A tyrosine on one of the target's helices sits where both chains of the starting antibody Fv meet the site, among nonpolar side chains bordered by acidic ones. The target is a phospholipase D-like domain-containing protein from Lachnospiraceae, possibly a single domain of it. All structures and binding effects described here are computed, and none has been measured.

Target sequence: MHNDKQTANAIYDGDNYAENYHKDLLDANKNIIISSPAISGTKVYELINLLKEKQLSGVQITIVTWAPDSYGFGDAAYWMQLHEEMRKAGFYIKTVEESCERFAVIDQEVVWYGNINLLAKDKVDDSIMRVLSKEIASELMEITFGDNG

Starting design: VH: DVQLQESGPSLVKPSQTLSLTCSVTGDSISSNVWSWIRKFPGNRLEYMGYVDQKGRTNYNPSLKSRISITRDTSKNQYYLDLNSVTTEDTATYYCANYIIDYWGQGTLVTVSA VL: DIVLTQSPATLSVTPGNSVSLSCRASQSVDDDVHWYQQKSHESPRLLIKFIKFLHSGIPSRFSGSGSGTDFTLSINSVETEDFGMYFCQQFSKSPLTFGGGTKLEIK

The predicted pose of the binder on its target:
């Protein structure tokens, strides 16, 4: 059987990425890492609902986003609470204080990378690339988690 | 499950300080943002303020410098002090988390001479 | 302060009929709106998160919609257990504020 997530590379925009992105998320078997500097309640709950069965089946879901004090606007309490909602759903949260890239890595091989905030209401008409690459996935994880060991 | 329980006096005289305690079970005080809300006669709700995971506070400006919210992480409790009360502070007082999916049962406090 | 205006103040309905409750904000609150129900002698309970997401254990006859400044809570086929007070709440800007409430009562 042909595994479509391993063979299809494409560029999408804000109007057409979601169907294929969600299909890749639902096909995950090991882990999902989503890095989004902007987050919103509606997108967070859409993701929680979409991935409920995956999380329960043991797929590890990690969200990378700014620390609550690093968003630069709004109350830190708002961001702390939104992070807590994701933790209650079984997601792991990694916070960063400065740079936060926009990507998703699925099963350490499917990469969504670009200018679209995957956890926010995207009001920017930008693009995102889907690529099957263990090497790019590995580079993004090293940049994000900073593990030199 | 998380449970919240208010305790304190049901009657306070004008000009005194209203002091309430919220006891939290099923969660650590330091793992969430905790708030006080009151409901006046006539069903008006007011968000009074909160204390966050780092102990920082945010108060409704309508309460000016009369309000203080503090916590004791060793007792897993947080507190409301409202100074210089008047009869207009008569309300049912609730403790709750920040985006309120846990509510205490509420405690009616009457301010009367 | 952001003012939330709920209308109508009282809504009388026969069980089995559907209703819509309005919440209008004095300025944009983005998607940071929750809905609560409070029955007599009970604490409020959360019904809907972030405009439209049902809280755990809330029946599917409840739904929410809206954006920006105009929000609606809908109850499809009202049941006798649904009577009580309904409040909207914004948490987009401090201070957090509640609407004045809508009382849903039997016709």
């Amino acid at each position: 059987m042909h595994n479509d997530k391993q063979t299809a590379n494409a560029i999408y925009d804000g109007d057409n990425y979601a169907e294929n992105y969600h299909k890749d998320l639902l096909d995950a078997n090991k882990n999902i890492i989503i890095s989004s500097p902007a987050i919103s309640g509606t997108k967070v709950y859409e993701l929680i609902n979409l991935l409920k069965e995956k999380q329960l089946s043991g797929v590890q879901i990690t969200i990378v986003t700014w620390a609550p004090d690093s968003y630069g606007f709004g109350d830190a309490a708002y961001w702390m609470q939104l992070h807590e909602e994701m933790r209650k759903a079984g997601f792991y949260i990694k916070t960063v204080e400065e740079s936060c890239e926009r990507f998703a890595v699925i099963d350490q091989e499917v990469v969504w990378y670009g200018n679209i905030n995957l956890l926010a209401k995207d009001k920017v008409d930008d693009s995102i690339m889907r690529v099957l690459s263990k090497e790019i996935a590995s580079e993004l994880m090293e940049i994000t988690f900073g593990d030199n060991g | 499950d998380v449970q919240l329980q208010e305790s304190g006096p049901s009657l306070v005289k004008p000009s005194q300080t209203l002091s309430l305690t919220c006891s939290v079970t099923g969660d650590s005080i330091s793992s969430n943002v905790w708030s006080w809300i009151r409901k006046f006669p006539g069903n008006r709700l007011e968000y009074m303020g909160y204390v966050d995971q780092k102990g920082r506070t945010n108060y409704n400006p309508s309460l000016k410098s009369r309000i203080s919210i503090t916590r004791d992480t060793s007792k897993n409790q947080y507190y409301l002090d409202l100074n210089s009360v008047t009869t207009e502070d008569t309300a049912t007082y609730y403790c709750a988390n920040y985006i309120i999916d846990y509510w205490g049962q509420g405690t009616l406090v009457t301010v009367s001479a | 302060d952001i003012v939330l205006t709920q209308s109508p103040a009282t809504l009388s309905v026969t069980p089995g009929n559907s209703v819509s409750l309005s919440c209008r904000a004095s300025q944009s609150v983005d998607d940071d709106v929750h809905w609560y129900q409070q029955k007599s002698h009970e604490s409020p309970r959360l019904l809907i998160k972030f405009i439209k997401f049902l809280h755990s254990g809330i029946p599917s006859r409840f739904s929410g919609s809206g954006s920006g400044t105009d929000f609606t809570l809908s109850i499809n086929s009202v049941e006798t257990e649904d009577f009580g007070m309904y409040f909207c709440q914004q948490f987009s800007k401090s201070p957090l504020t509640f609407g004045g409430g809508t009382k849903l009562e039997i016709k």

Numbering is sequential along each chain. Binder residues are labelled VH or VL, and unlabelled residues are the target's. The central tyrosine is Y78, and the starting design is the first lead.

## Design 1

VH Y98A shortens a CDR-H3 tyrosine lying against A77, Y78 and Q81, while VL F53L replaces a CDR-L2 ring resting on T42, Y45 and E46. The modelled interaction gets much weaker. No reliable pose emerges, so new contacts cannot be assigned. Losing aromatic surface on both chains is a plausible cause.

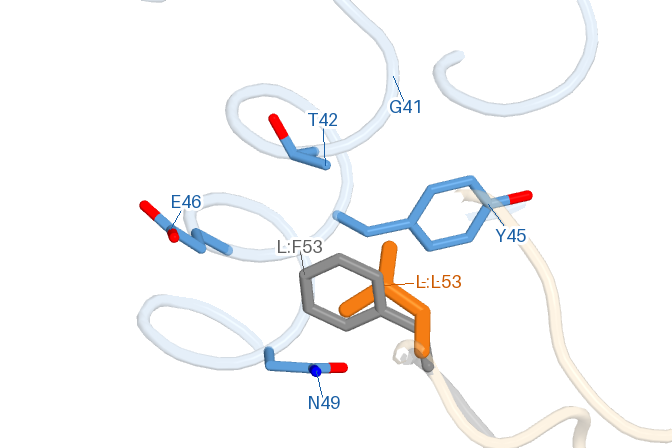
VL F53L, laid onto the earlier pose near target T42, Y45 and E46, with the old side chain gray, the new one orange and target residues blue. The close-ups each come from a single predicted structure, whose polar contacts are dashed; only those that persist from model to model count as bonds in the text.

## Design 2

The changes are VH K54R, at a salt bridge to D69; VL F50Y, at a ring touching G41, Y45 and L82; and VL F53R, beside T42, Y45 and E46. The result is a far weaker modelled interaction. VH R54 and VL Y50 keep their predecessors' partners, but VL R53 retains only Y45 and forms no salt bridge with E46. That lost packing may matter, though burying the new hydroxyl of VL Y50 could also be costly.

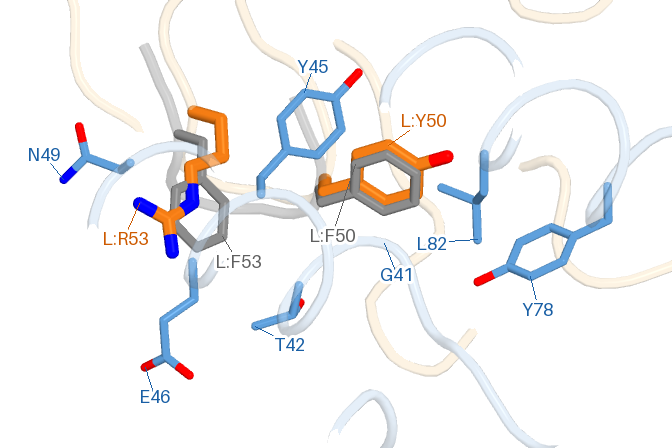
VL F50Y and F53R near target G41, T42, Y45, E46 and L82.

## Design 3

VH Y102I alters a residue that grazes K88, VL D32P removes an aspartate hydrogen-bonded to Y78, and VL F50A trims the ring on G41, Y45 and L82. The modelled interaction weakens sharply. VH I102 makes no lasting contact, VL P32 touches Y78 without a hydrogen bond, and VL A50 reaches only Y45. VL S94 also loses its bond to D75. A new salt bridge from VL D30 to K121 apparently cannot compensate.

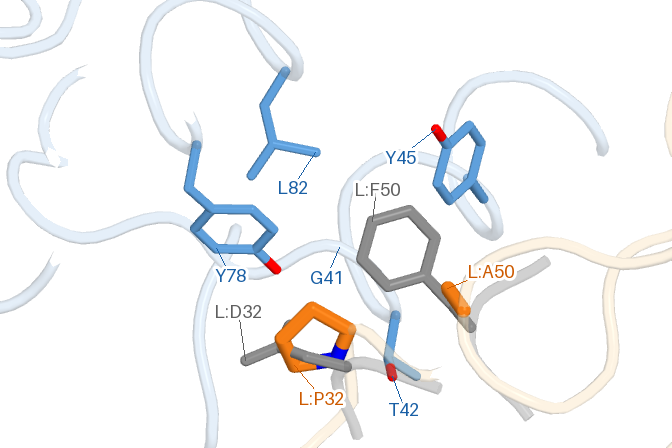
VL F50A and D32P near target G41, Y45, Y78 and L82.

## Design 4

VH R56G removes a CDR-H2 salt bridge to D69, and VL F50M puts a flexible chain in place of the ring on G41, Y45 and L82. Together they weaken the modelled interaction. The methionine touches G41, T42, Y45 and Y78, but the glycine holds nothing, and VL D31 loses its hydrogen bond to the T42 backbone. The missing charge pair is a likely contributor.

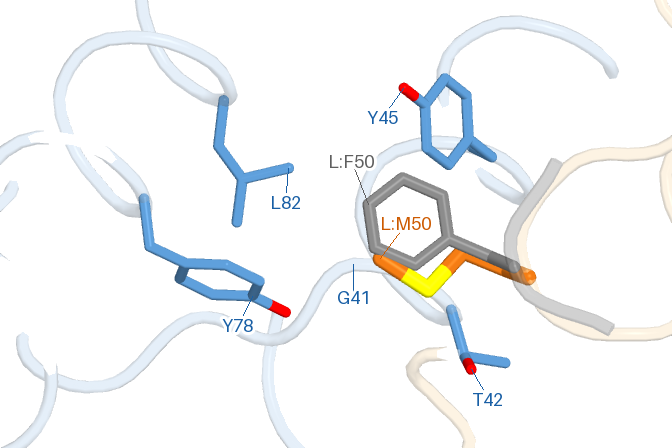
VL F50M among target G41, T42, Y45, Y78 and L82.

## Design 5

VH Y98R places a charge where the ring meets A77, Y78 and Q81. In CDR-L1, VL D31S and D32L replace aspartates hydrogen-bonded to T42 and Y78, respectively. The modelled interaction is much weaker, and the Fv adopts a different pose. VH R98 bonds to the I11 backbone, VL S31 brushes Y113, and VL L32 lies on G114 and N115. The move suggests that the replaced residues collectively anchor the original pose.

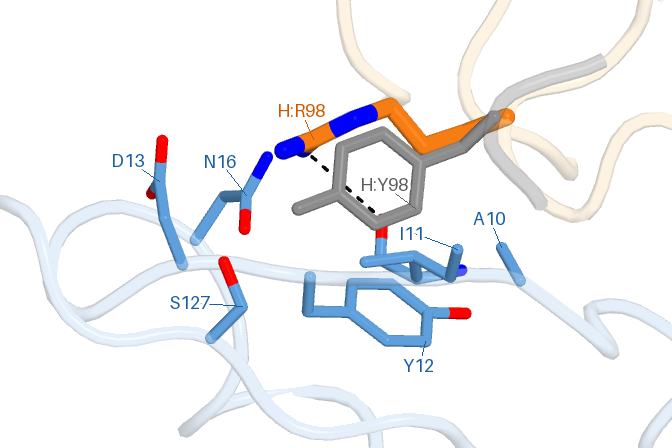
VH Y98R near target I11 and Y12, with the old binder laid onto the new pose.

## Design 6

VH D101E lengthens an acid that pairs with K88 and lies near the like-charged E85. VL D31G removes the side chain at a position bonded to both the backbone and side chain of T42. The modelled interaction gets weaker. VH E101 has the same neighbours as before, whereas VL G31 scarcely reaches T42, making the lost hydrogen bonds the likelier explanation.

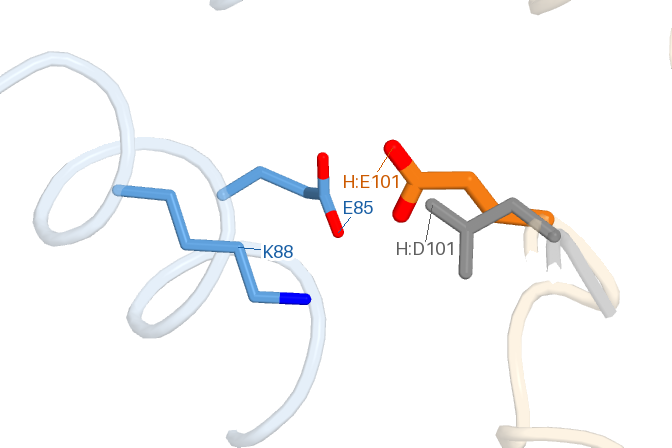
VH D101E beside target E85 and K88.

## Design 7

VL K49V changes a framework lysine resting on Y45, and VL F50V changes the adjacent ring on G41, Y45 and L82. A large drop in modelled strength follows. Both valines still touch Y45, and VL V50 meets G41 and T42, but the L82 contact and the VL D31 bond to the T42 backbone disappear. Short, branched side chains probably fill this space less well.

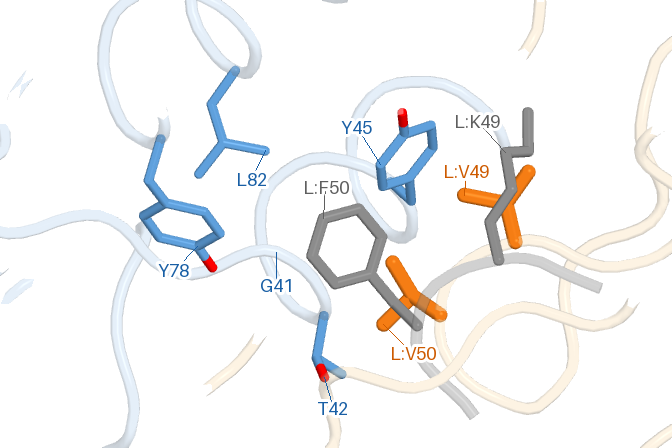
VL F50V and K49V near target G41, T42, Y45 and L82.

## Design 8

This design combines VH I99S, against Q81; VL D31Q, at the hydrogen bonds to T42; and VL K49F, against Y45. The modelled interaction becomes far weaker. Each new residue keeps its partner, although VL Q31 no longer bonds to the T42 backbone. The contacts do not fully explain so large a loss.

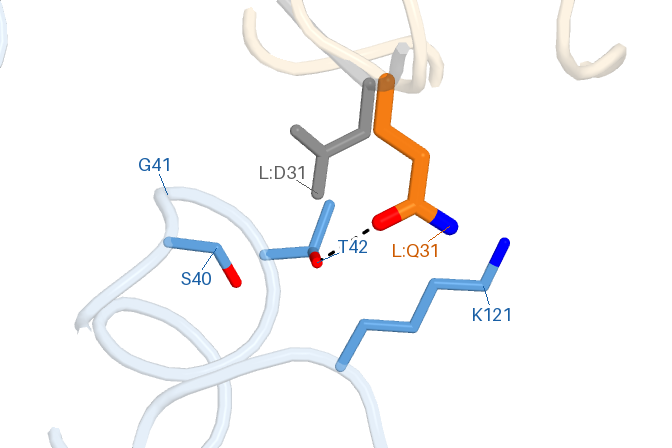
VL D31Q near target S40, G41, T42 and K121.

## Design 9

VH Y50W enlarges a CDR-H2 tyrosine that bonds to D75 and touches A77, and VL D31P replaces the aspartate holding T42. The modelled interaction weakens. The tryptophan lies against D75 and A77 without a hydrogen bond, and the proline makes only glancing contact with T42. Nonpolar contact seems a poor substitute for these polar links.

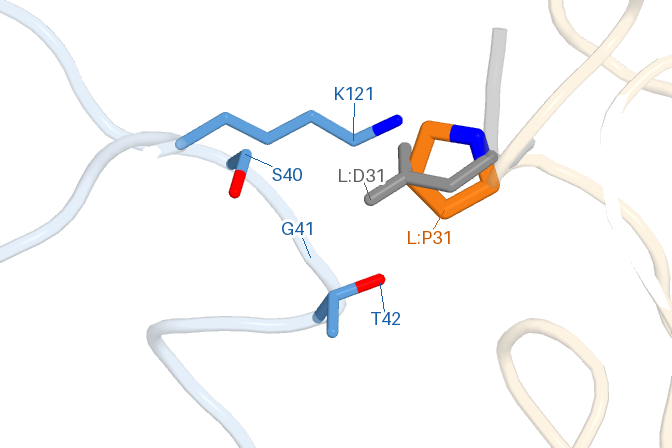
VL D31P near target G41, T42 and K121.

## Design 10

VL K49N changes the lysine on Y45, VL F50L the ring on G41, Y45 and L82, and VL S94N a CDR-L3 serine bonded to D75. Modelled binding is much weaker. VL N49 adds a hydrogen bond to Y45 and VL N94 keeps the one to D75, but VL L50 misses L82. VL D31 also releases the T42 backbone and VL D32 leaves Y78, suggesting that the changes unsettle neighbouring CDR-L1.

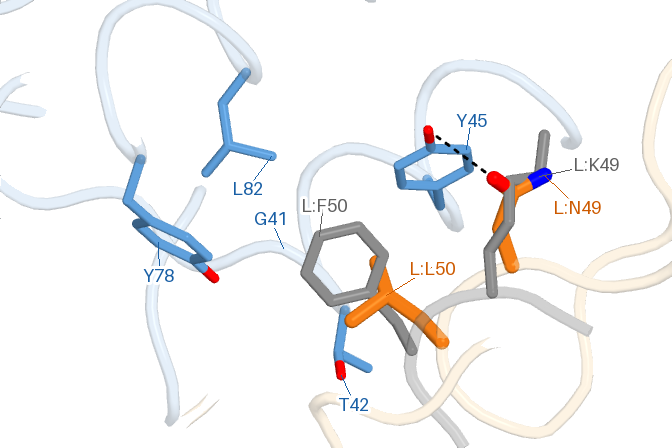
VL F50L and K49N near target G41, Y45, Y78 and L82.

## Design 11

VH Q53T shortens a CDR-H2 residue on M80, and VH I99F enlarges a CDR-H3 residue on Q81. The modelled interaction gets stronger, and this design becomes the current lead, carrying both changes forward. The threonine stays on M80, while the phenylalanine spreads across Y78, Q81, L82 and E85. VH N32 and the VH V33 backbone now hydrogen-bond to Q81.

Broader coverage of this helix probably helps, though neither change is tested alone. The gain comes despite VH D27 approaching the like-charged E84 and the loss of contacts from VH D101 to K88, VL F50 to L82, and VL D31 to the T42 backbone.

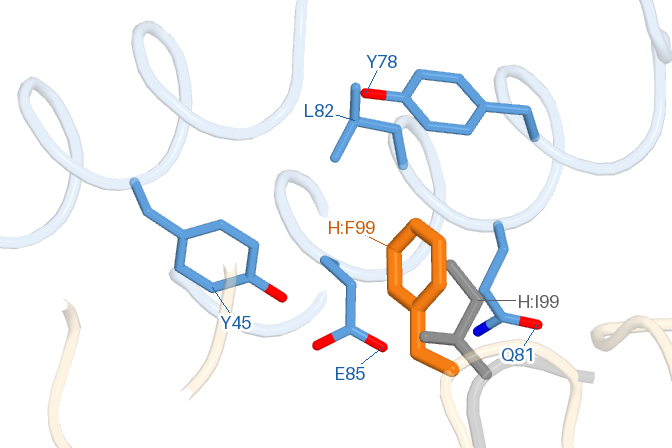
VH I99F beside target Y78, Q81, L82 and E85.

## Design 12

VH V33Y enlarges a CDR-H1 valine that touches A77 and M80 and bonds to Q81 through its backbone. It comes with VL K49R, on Y45, and VL F53A, on T42, Y45 and E46. Against the current lead, the modelled interaction is far weaker. No dependable pose is found, so crowding near A77 and loss of the VL ring remain only possible causes.

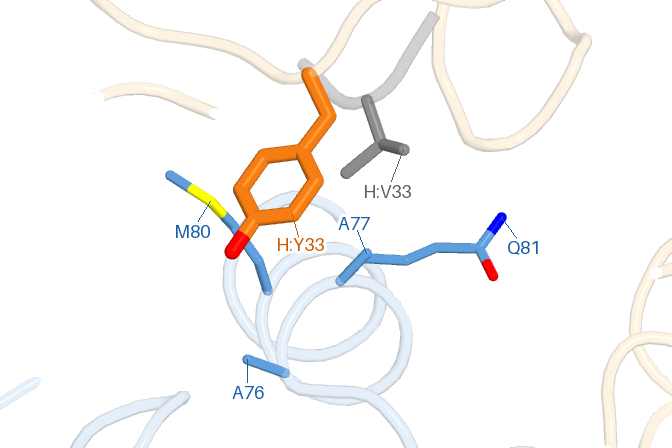
VH V33Y near target A76, A77, M80 and Q81.

## Design 13

VH N58R changes a CDR-H2 residue with no lasting target contact. In CDR-L3, VL F91L replaces a ring on Y78, and VL S94Q lengthens the serine bonded to D75. The modelled interaction strengthens, and all three changes pass into the current lead.

VH R58 forms a salt bridge with D75, VL Q94 both bonds to and rests against it, and VH Y50 also settles onto it. Surrounding this acidic loop residue with a positive charge and hydrogen-bond donors plausibly accounts for the gain. Meanwhile, VL L91 hardly reaches Y78, VH V33 leaves M80, and VH Y102 loses a hydrogen bond to K88.

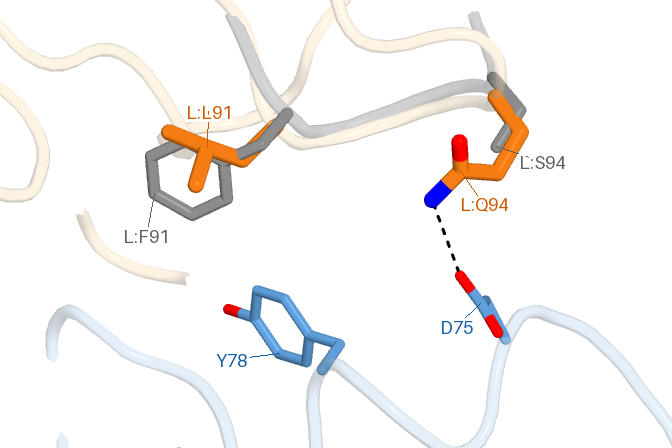
VL S94Q and F91L near target D75 and Y78.

## Design 14

VH R56H replaces an arginine paired with D69. VL D31Y changes an aspartate that now holds T42 and pairs with K121, and VL F50S changes the ring now on G41, T42, Y45 and Y78. The modelled interaction is weaker than the current lead's. The histidine makes no stable contact, VL Y31 turns to Y78, VL S50 loses Y78, and VL K49 loses a hydrogen bond to Y45. The broken salt bridges probably contribute.

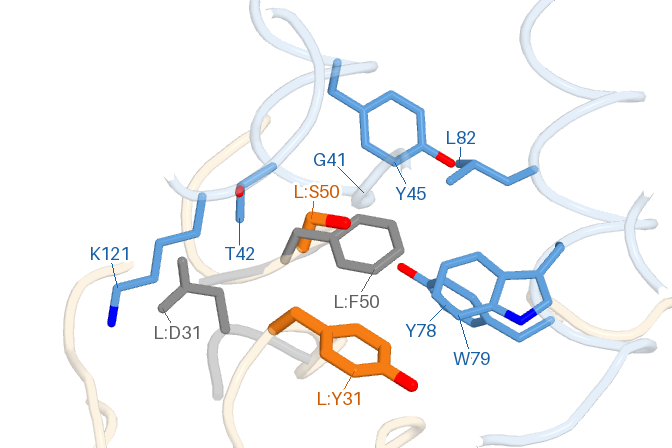
VL F50S and D31Y near target T42, Y45, Y78 and K121.

## Design 15

VH D52Y enlarges a CDR-H2 residue on M80, and VH Y98F removes the hydroxyl from the ring on A77, Y78 and Q81. The pair gives a weaker modelled interaction. Both keep their partners, but VH K54 leaves D69 and M80, and VH V33 loses its backbone bond to Q81 while regaining M80. The bulkier VH Y52 may displace its neighbours, although a role for the hydroxyl cannot be excluded.

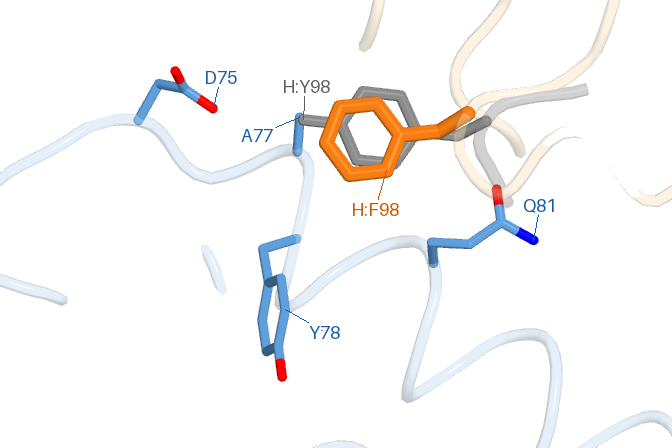
VH Y98F beside target A77, Y78 and Q81.

## The resulting Fv

Design 13 is the best overall, with a confidently predicted interface and a stronger modelled interaction than the start. It carries VH Q53T, N58R and I99F, and VL F91L and S94Q.

Final design: VH: DVQLQESGPSLVKPSQTLSLTCSVTGDSISSNVWSWIRKFPGNRLEYMGYVDTKGRTRYNPSLKSRISITRDTSKNQYYLDLNSVTTEDTATYYCANYFIDYWGQGTLVTVSA VL: DIVLTQSPATLSVTPGNSVSLSCRASQSVDDDVHWYQQKSHESPRLLIKFIKFLHSGIPSRFSGSGSGTDFTLSINSVETEDFGMYFCQQLSKQPLTFGGGTKLEIK

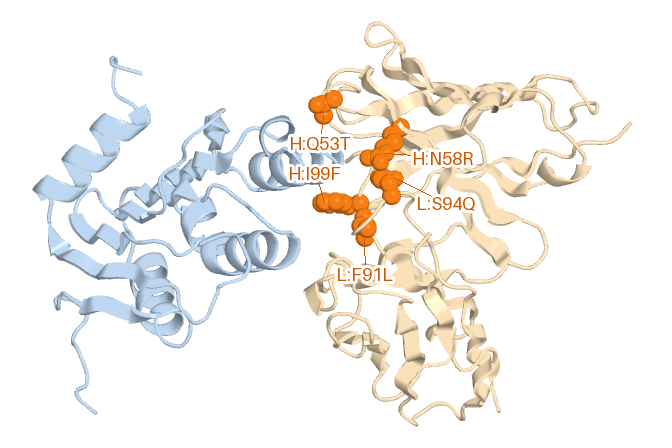
The final complex, with the target pale blue, the binder pale orange and side chains differing from the start as orange spheres.

## What the predictions favor

Because every design combines changes, preferences at single positions are inferences. The predictions favor aromatic cover for the helical face, with VH Y98 and F99 spanning A77, Y78, Q81, L82 and E85, and VL F50 and F53 around T42 and Y45. Compact residues at VH 33, 52 and 53 appear to suit A77 and M80.

The polar border is best met by complementary groups: VH K54 and R56 for D69; VH R58, VH Y50 and VL Q94 for D75; VL D31 for T42 and K121; and VL D32 for the Y78 hydroxyl.

Every design replacing VH Y98 or R56, or VL D31, D32, K49, F50 or F53, has a weaker modelled interaction, even when the substitution is conservative. The predictions therefore argue against shrinking the rings over the helices, adding bulk at VH 33 or 52, or trading the border's salt bridges and hydrogen bonds for nonpolar contact.